The target is the Complex 1 LYR protein domain-containing protein from Pentapetalae, possibly a single domain of it: MQKAIGAYREVLRLVRRLPKDSRPYYAKYARENFVNYREIDSNDPNALQELLQRTYNHSLWVLKKYSVDQSAADRLKNICSD

The starting antibody Fv, with each chain numbered sequentially, is: VH: EVQLQQSGPGLVKPSQTLSLTCAISGDSIDSRRSIWNWIRQSPSRGLEWLGRTFVSGTAVNDYAVSVKSRITINPDTSKNQFSLQLNSVTPEDTAVYYCARVGGLSRIGGFDNALDVWGQGTMVTVSS VL: QAVVTQPASVSGSPGQSITISCTGTSSDVLSNFGVSWYQQHPGKAPKLIIYENSKRPSGISYRFSGSKSGNTASLTISGLQAEDEANYYCSSDKPDHSFGGGTKVTVL

The two are predicted to dock like this:
Amino acid sequence: MQKAIGAYREVLRLVRRLPKDSRPYYAKYARENFVNYREIDSNDPNALQELLQRTYNHSLWVLKKYSVDQSAADRLKNICSD
Amino acid sequence: EVQLQQSGPGLVKPSQTLSLTCAISGDSIDSRRSIWNWIRQSPSRGLEWLGRTFVSGTAVNDYAVSVKSRITINPDTSKNQFSLQLNSVTPEDTAVYYCARVGGLSRIGGFDNALDVWGQGTMVTVSS
Amino acid sequence: QAVVTQPASVSGSPGQSITISCTGTSSDVLSNFGVSWYQQHPGKAPKLIIYENSKRPSGISYRFSGSKSGNTASLTISGLQAEDEANYYCSSDKPDHSFGGGTKVTVL
Repeated sequence: MQKAIGAYREVLRLVRRLPKDSRPYYAKYARENFVNYREIDSNDPNALQELLQRTYNHSLWVLKKYSVDQSAADRLKNICSD
Repeated sequence: EVQLQQSGPGLVKPSQTLSLTCAISGDSIDSRRSIWNWIRQSPSRGLEWLGRTFVSGTAVNDYAVSVKSRITINPDTSKNQFSLQLNSVTPEDTAVYYCARVGGLSRIGGFDNALDVWGQGTMVTVSS
Repeated sequence: QAVVTQPASVSGSPGQSITISCTGTSSDVLSNFGVSWYQQHPGKAPKLIIYENSKRPSGISYRFSGSKSGNTASLTISGLQAEDEANYYCSSDKPDHSFGGGTKVTVL
């Protein structure tokens, strides 16, 4: 649970780097993905690994789409690894 | 069983607005697991994603770059349906239009991006 | 322009297996996201048959299997039947959806 909260907070920080008109969608996407994860048994290590992998890959794609330097996701990478 | 039922006119004149509606049964438009999409298909362009609405709480929209200046998607939670408006149409907008859902397959929710339920399709011809 | 590519057609005899390939136009298009496959009969909407590379939705025959290796995904239809004659589309499940051009399957 703490890793999932950390990843969610970091994604919200990254959303601030997006153009203003695209921020609402990606902020909501991140929130609802985290809320859906909370409804799953948190003792399932496969669910956490899946959430973290999808969160990182999705965030990298979004940063690339909007020409944001991918190094901005270094904190997210550290949270989502291990 | 989730079903999507489309309605709207099949003939639209150039420069006017294409309007379609997708009615949802078996799921709620404001489900946290579901993202509601419009896609179109033509011989020249194949399958083409147009945009989506994510309704749970405050609805937010995301549109394909190719149509972003002309498209609006409006959810209506009271009718459990969502609409497509495409302004200033040309013959290049002639296609079969589909609504489709992302969601319900992964334990993590609707973020696998697979389009698991589709409407029946509406042929829209843009012609004078 | 298509982000993923597929062969235009594939054919097989009843009872045989066929495989349809789906390849990203750049080296990382498929490797970071799941691949979905859709079956479309003439005049009908597409129907999801494989998601997340290899998973089948409820009601989809075990004759349909999917795989992904690197930047290439494959759909295999075993025990080919007349009703499998249709167009098949792959899609990279990245957020803006990228569909292949479709493969017409013909049952001989």

All structures and outcomes described here come from computational prediction, and none has been measured.

Light-chain P95F gives a large predicted loss. In the starting design, this CDR-L3 proline rests against target W61. The variant cannot be placed reliably on the target, so its contacts are unknown. Phenylalanine may be too bulky here, or the loop may need proline's backbone constraint.

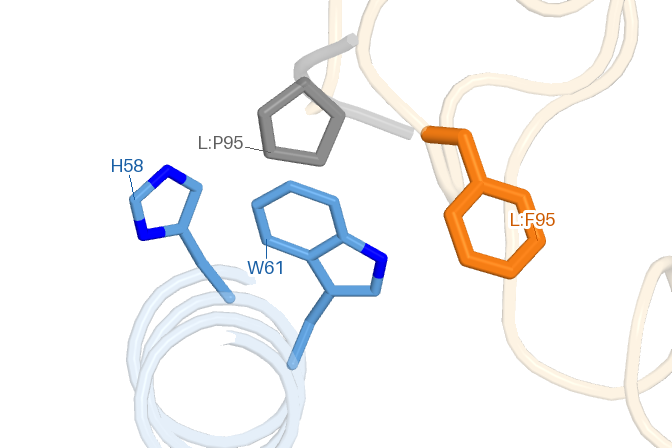
Light-chain P95F overlaid on the earlier pose near target H58 and W61, with the old side chain gray, the new one orange and target residues blue. Dashes in these pictures mark polar contacts in a single prediction; a bond that most other predictions lack is treated as absent in the text.

With light-chain P95A, computed binding also drops sharply, and the pose is again uncertain. Since both a small and a large replacement fare poorly, bulk alone is an unlikely explanation. The proline ring probably shapes the loop while fitting against target W61.

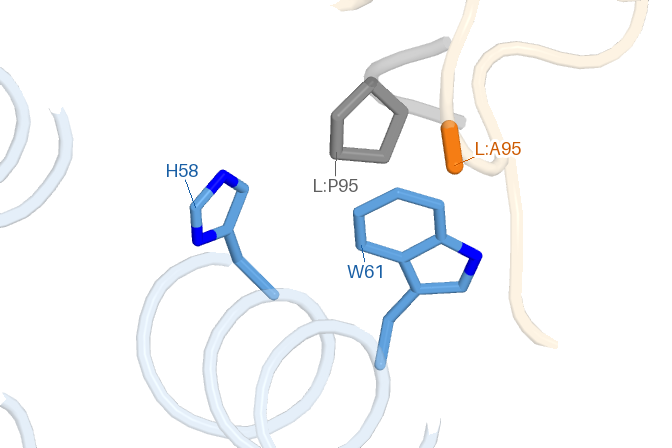
Light-chain P95A overlaid on the earlier pose near target H58 and W61.

Heavy-chain F111Y leaves computed binding essentially unchanged. The CDR-H3 phenylalanine lies against target Y29, E32 and N33. Tyrosine keeps Y29 and N33 and trades E32 for target L51, R54, T55 and H58, while heavy-chain R32 loses a backbone hydrogen bond to target N36. Either aromatic ring appears to suit this surface.

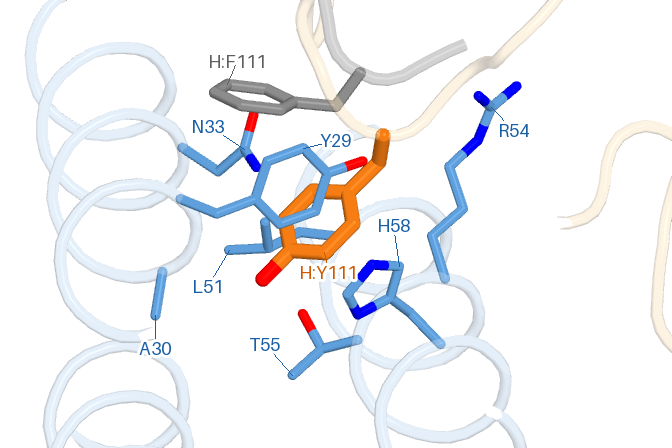
Heavy-chain F111Y among target Y29, N33, L51, R54, T55 and H58.

Heavy-chain R32W/F54D/V55D with light-chain P95V is predicted to destabilize the complex severely, leaving no dependable pose. The substitutions remove the salt bridges from heavy-chain R32 to target E32 and E39, and the ring that covers target K28, Y29 and E32. Heavy-chain V55 only grazes target K28. Replacing the light-chain proline could be enough to explain the loss, but the effects cannot be separated.

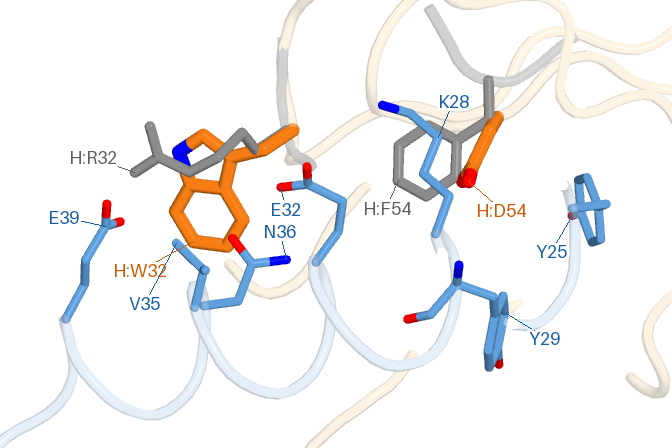
Heavy-chain R32W/F54D overlaid on the earlier pose near target K28, Y29, E32 and E39.

A large predicted loss also follows heavy-chain R107T/G109L/F111Y/D112E, whose placement is unresolved. In the parent sequence, heavy-chain R107 pairs with target D44, G109 brushes target N36, and D112 has no persistent contact. As F111Y is tolerated alone, the missing charge or an altered CDR-H3 shape is a more plausible cause.

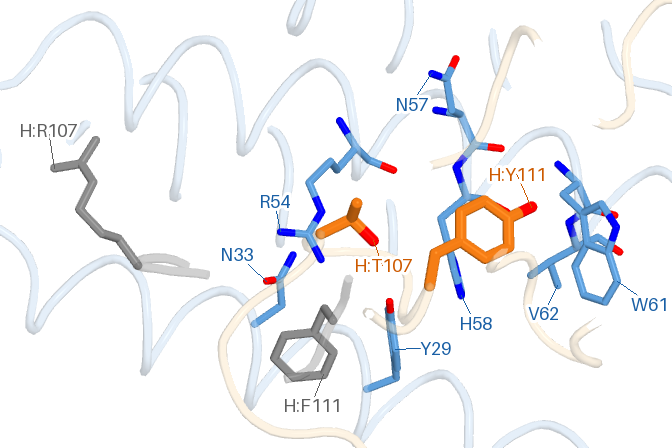
Heavy-chain R107T/F111Y overlaid on the earlier pose, with target Y29, N33, R54 and H58.

Computed binding goes down with heavy-chain V60I. The CDR-H2 valine nestles against target P24, Y25 and K28, whereas isoleucine misses P24. Heavy-chain R52 and F54 lose packing against target Y25 and Y29, respectively. Heavy-chain R32 loses its salt bridge to target E39 and approaches the like-charged target R31. A new salt bridge from heavy-chain D112 to target R54 does not compensate. Even one extra carbon seems to unsettle the fit.

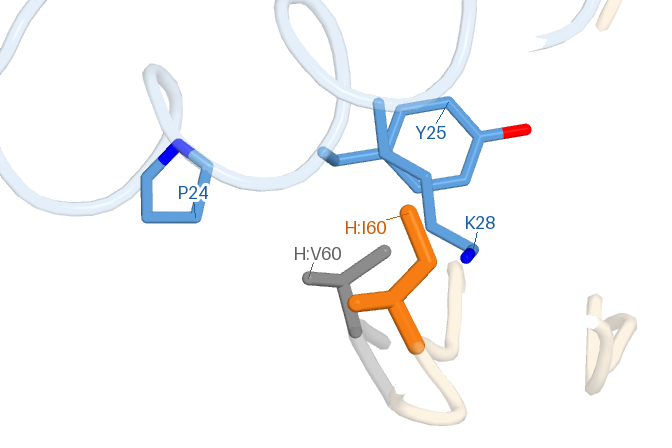
Heavy-chain V60I beside target P24, Y25 and K28.

Heavy-chain R32K is predicted to destabilize the complex. The CDR-H1 arginine bridges target E32 and E39, lies along E32 and V35, and makes a backbone hydrogen bond to N36. Lysine retains only the E39 salt bridge. Positive charge alone thus appears insufficient, perhaps because arginine's broad guanidinium group can engage more partners.

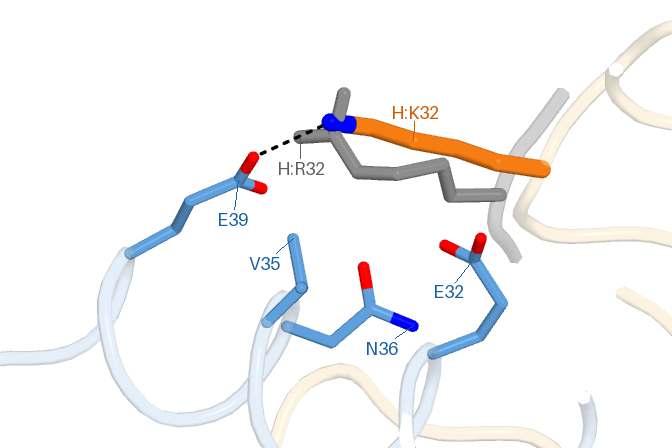
Heavy-chain R32K with target E32, V35, N36 and E39.

Combining heavy-chain R52G/S106D with light-chain D28F/D96E sends computed binding far down, and no trustworthy pose emerges. In the parent sequence, heavy-chain R52 and S106 hydrogen-bond to target Y25 and R54, respectively. Light-chain D28 skims target K64, and light-chain D96 adjoins target W61. Removing the arginine side chain may matter, but no substitution is isolated here.

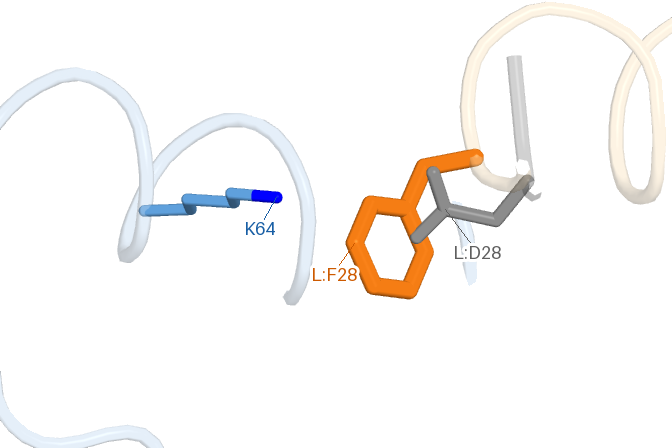
Light-chain D28F overlaid on the earlier pose beside target K64.

Heavy-chain N113F brings no appreciable predicted change. Neither residue makes lasting contact with the target from this CDR-H3 position, so the added hydrophobic surface apparently goes unused.

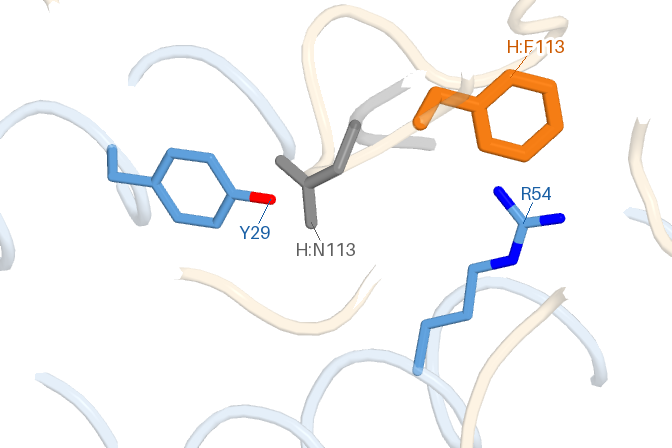
Heavy-chain N113F with target Y29 and R54.

For heavy-chain R52E, the predicted loss is large. The CDR-H2 arginine both lies against target Y25 and hydrogen-bonds to it, while the glutamate variant has no reliable pose. A shorter, negative side chain is probably a poor partner for that aromatic ring, consistent with the loss in the variant containing R52G.

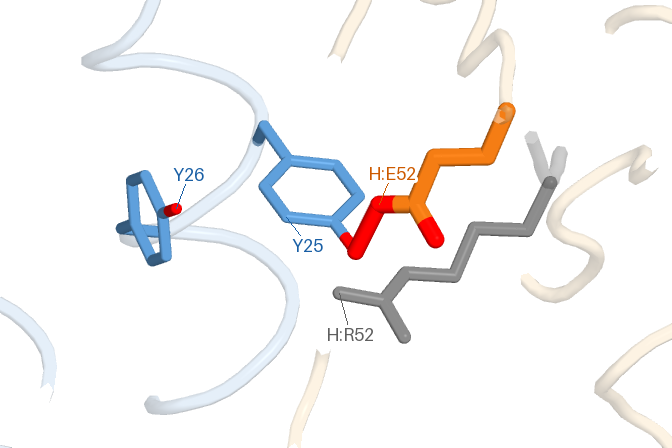
Heavy-chain R52E near target Y25 and Y26.

Light-chain N32Y is predicted to stabilize the complex. The CDR-L1 asparagine offers only a backbone hydrogen bond to target N57. Tyrosine instead covers target L60, W61 and K64 and hydrogen-bonds to Q70, and light-chain D96 gains a salt bridge to target K65. Burying this largely nonpolar helix surface under a ring likely explains the gain. This variant becomes the parent sequence.

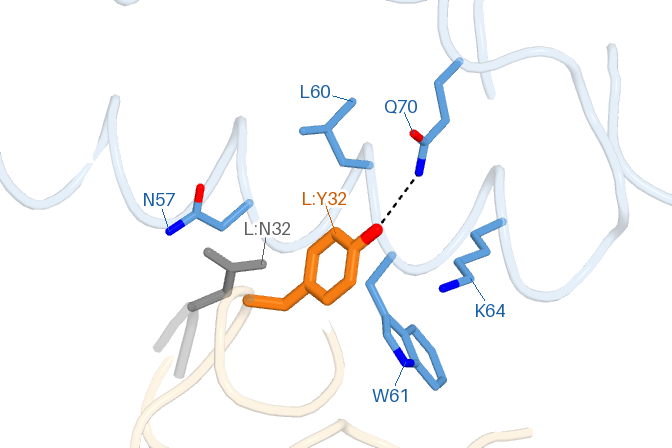
Light-chain N32Y with target N57, L60, W61, K64 and Q70.

Computed binding holds roughly steady with heavy-chain G110L. Leucine preserves the glycine's backbone hydrogen bond to target Y29, adds one to target N33, and leans on Y29. However, heavy-chain F111 loses its own packing against that tyrosine, so the changes may cancel. The parent sequence is retained.

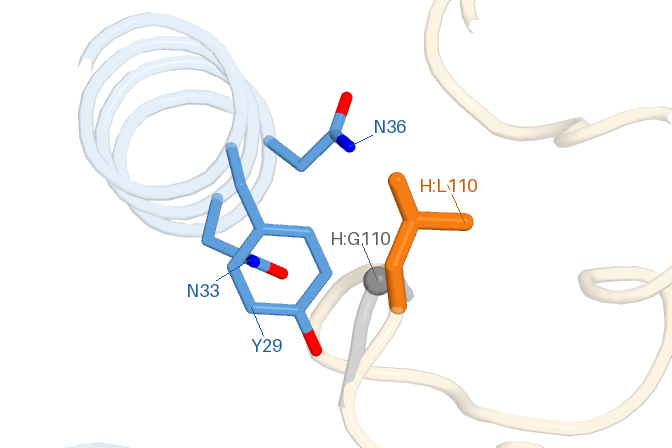
Heavy-chain G110L with target Y29, N33 and N36.

Heavy-chain G110L with light-chain N53S/D93N/K94A yields a predicted gain. The leucine makes the same contacts as in the preceding variant. Light-chain positions 53 and 93 have no stable target contact before or after, and light-chain A94 touches target W61 as the lysine does. Because G110L alone is neutral, the light-chain substitutions presumably contribute, though the contacts do not show how. All four are carried into the new parent sequence.

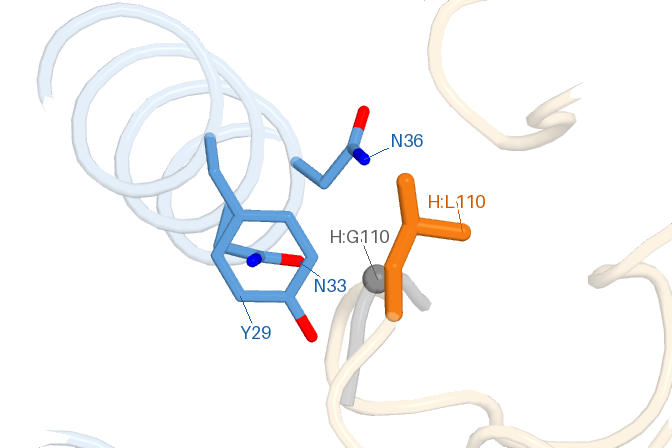
Heavy-chain G110L in the combined variant, with target Y29, N33 and N36.

Heavy-chain T58H/F111S with light-chain D28N/S31Y is predicted to destabilize the complex greatly. Heavy-chain F111, which now spans target Y29, N33, L51, R54 and T55, gives way to a serine that only grazes Y29 and R54. Light-chain N28 forfeits the parent sequence's salt bridge to target K64, and light-chain Y31 finds no steady partner. Heavy-chain H58 keeps the backbone hydrogen bond to target K28. Elsewhere, despite some new packing, light-chain Y32 leaves target W61 and heavy-chain R32 leaves target E39. The missing phenylalanine ring is a plausible but untested cause.

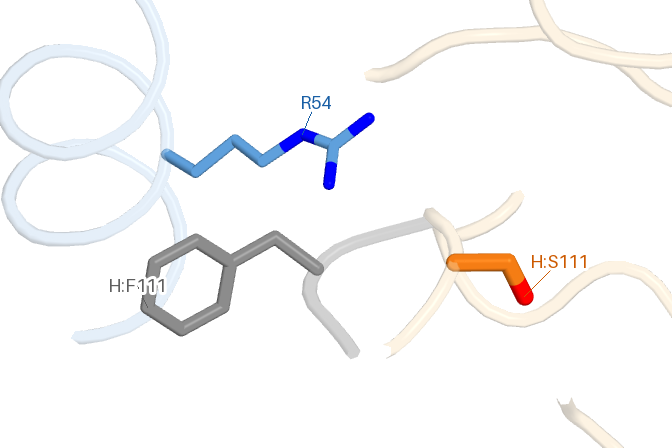
Heavy-chain F111S near target R54, with the old binder overlaid on the new pose.

Computed binding falls steeply with heavy-chain V60R. Arginine abandons the valine's site on target P24, Y25 and K28 and makes only glancing contact with target E32. The salt bridge from heavy-chain K68 to target D21 disappears, and heavy-chain L110 shifts its packing from target Y29 to E32 and N33. Together with V60I, this suggests a site with little room for anything larger than valine.

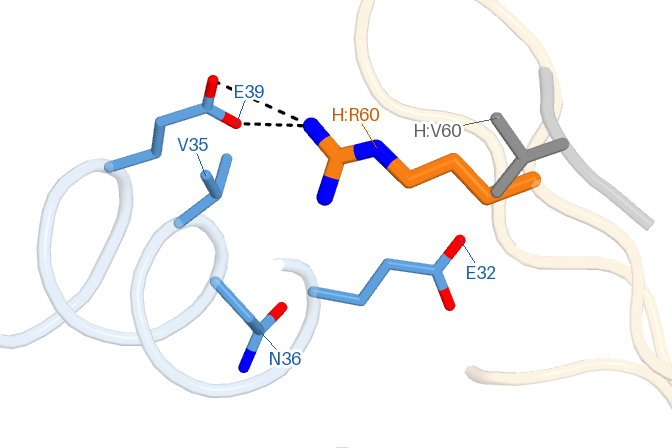
Heavy-chain V60R with target E32, V35, N36 and E39, the old binder overlaid on the new pose.

Heavy-chain S106T is predicted to be about neutral. Both the current serine and the threonine only brush target R54. Heavy-chain R32 gains a hydrogen bond to target N36, while heavy-chain L110 loses one to target N33 and heavy-chain F111 leaves target L51. This peripheral position seems to accept either small hydroxyl side chain.

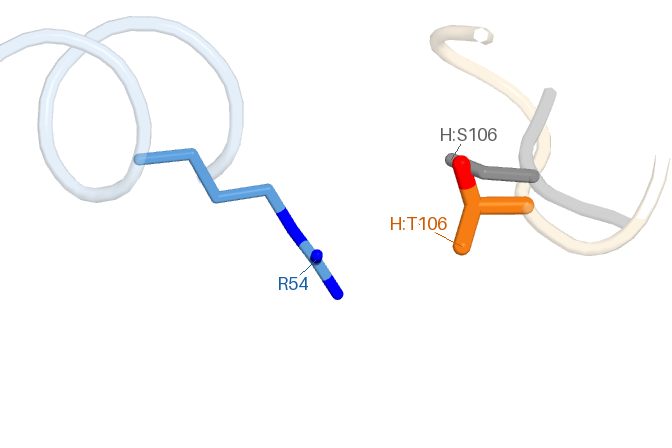
Heavy-chain S106T beside target R54.

Heavy-chain I108V/L110W/F111Y with light-chain D28E produces neither a clear predicted gain nor a loss. Heavy-chain W110 takes over the phenylalanine's site on target Y29, N33, L51, R54 and T55, while heavy-chain Y111 shifts toward target E32 and N36. Heavy-chain V108 keeps target A47, E50 and L51 but exchanges I40 for Y37, and light-chain E28 preserves the salt bridge to target K64. The site apparently accepts a ring from either loop position. The parent sequence stays.

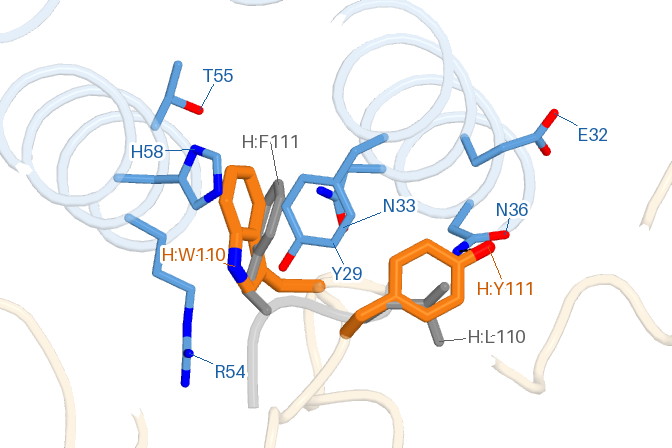
Heavy-chain L110W/F111Y with target Y29, N33, R54 and H58, the old binder overlaid on the new pose.

The best design carries heavy-chain G110L and light-chain N32Y/N53S/D93N/K94A, and shows a large predicted gain over the start, with a confidently modelled interface: VH: EVQLQQSGPGLVKPSQTLSLTCAISGDSIDSRRSIWNWIRQSPSRGLEWLGRTFVSGTAVNDYAVSVKSRITINPDTSKNQFSLQLNSVTPEDTAVYYCARVGGLSRIGLFDNALDVWGQGTMVTVSS VL: QAVVTQPASVSGSPGQSITISCTGTSSDVLSYFGVSWYQQHPGKAPKLIIYESSKRPSGISYRFSGSKSGNTASLTISGLQAEDEANYYCSSNAPDHSFGGGTKVTVL

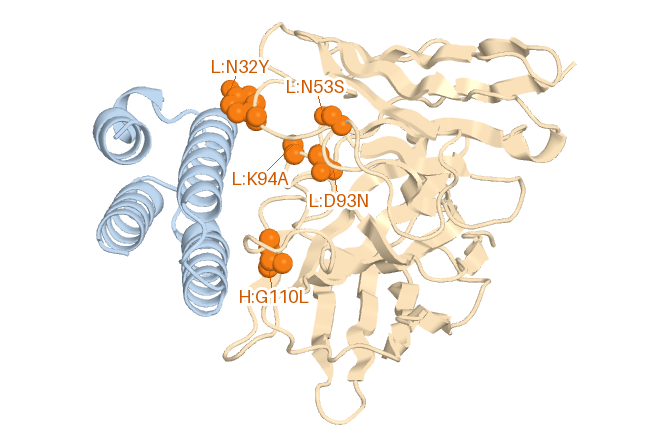
The final complex, with the target pale blue, the binder pale orange and side chains that differ from the start as orange spheres.

The predictions favor a binder that covers the target's exposed aromatic residues and pairs with the charges around them. Around target L60 and W61, they favor tyrosine at light-chain 32 and proline at light-chain 95. Target Y25 is best served by arginine at heavy-chain 52 and a compact valine at heavy-chain 60. The surface around target Y29, N33 and L51 appears to need an aromatic ring from heavy-chain 111 or 110, with an aliphatic residue at heavy-chain 108 alongside. Arginine is preferred over lysine at heavy-chain 32, facing target E32 and E39. The modelled salt bridges from heavy-chain K68 and R107 and light-chain D28 to target D21, D44 and K64, respectively, also look worth keeping, although none is tested alone.

The predictions argue against replacing light-chain P95, enlarging heavy-chain V60, reversing the charge of heavy-chain R52 or leaving the central surface without a ring. Bulk added away from the target, as at heavy-chain 113, brings no computed benefit.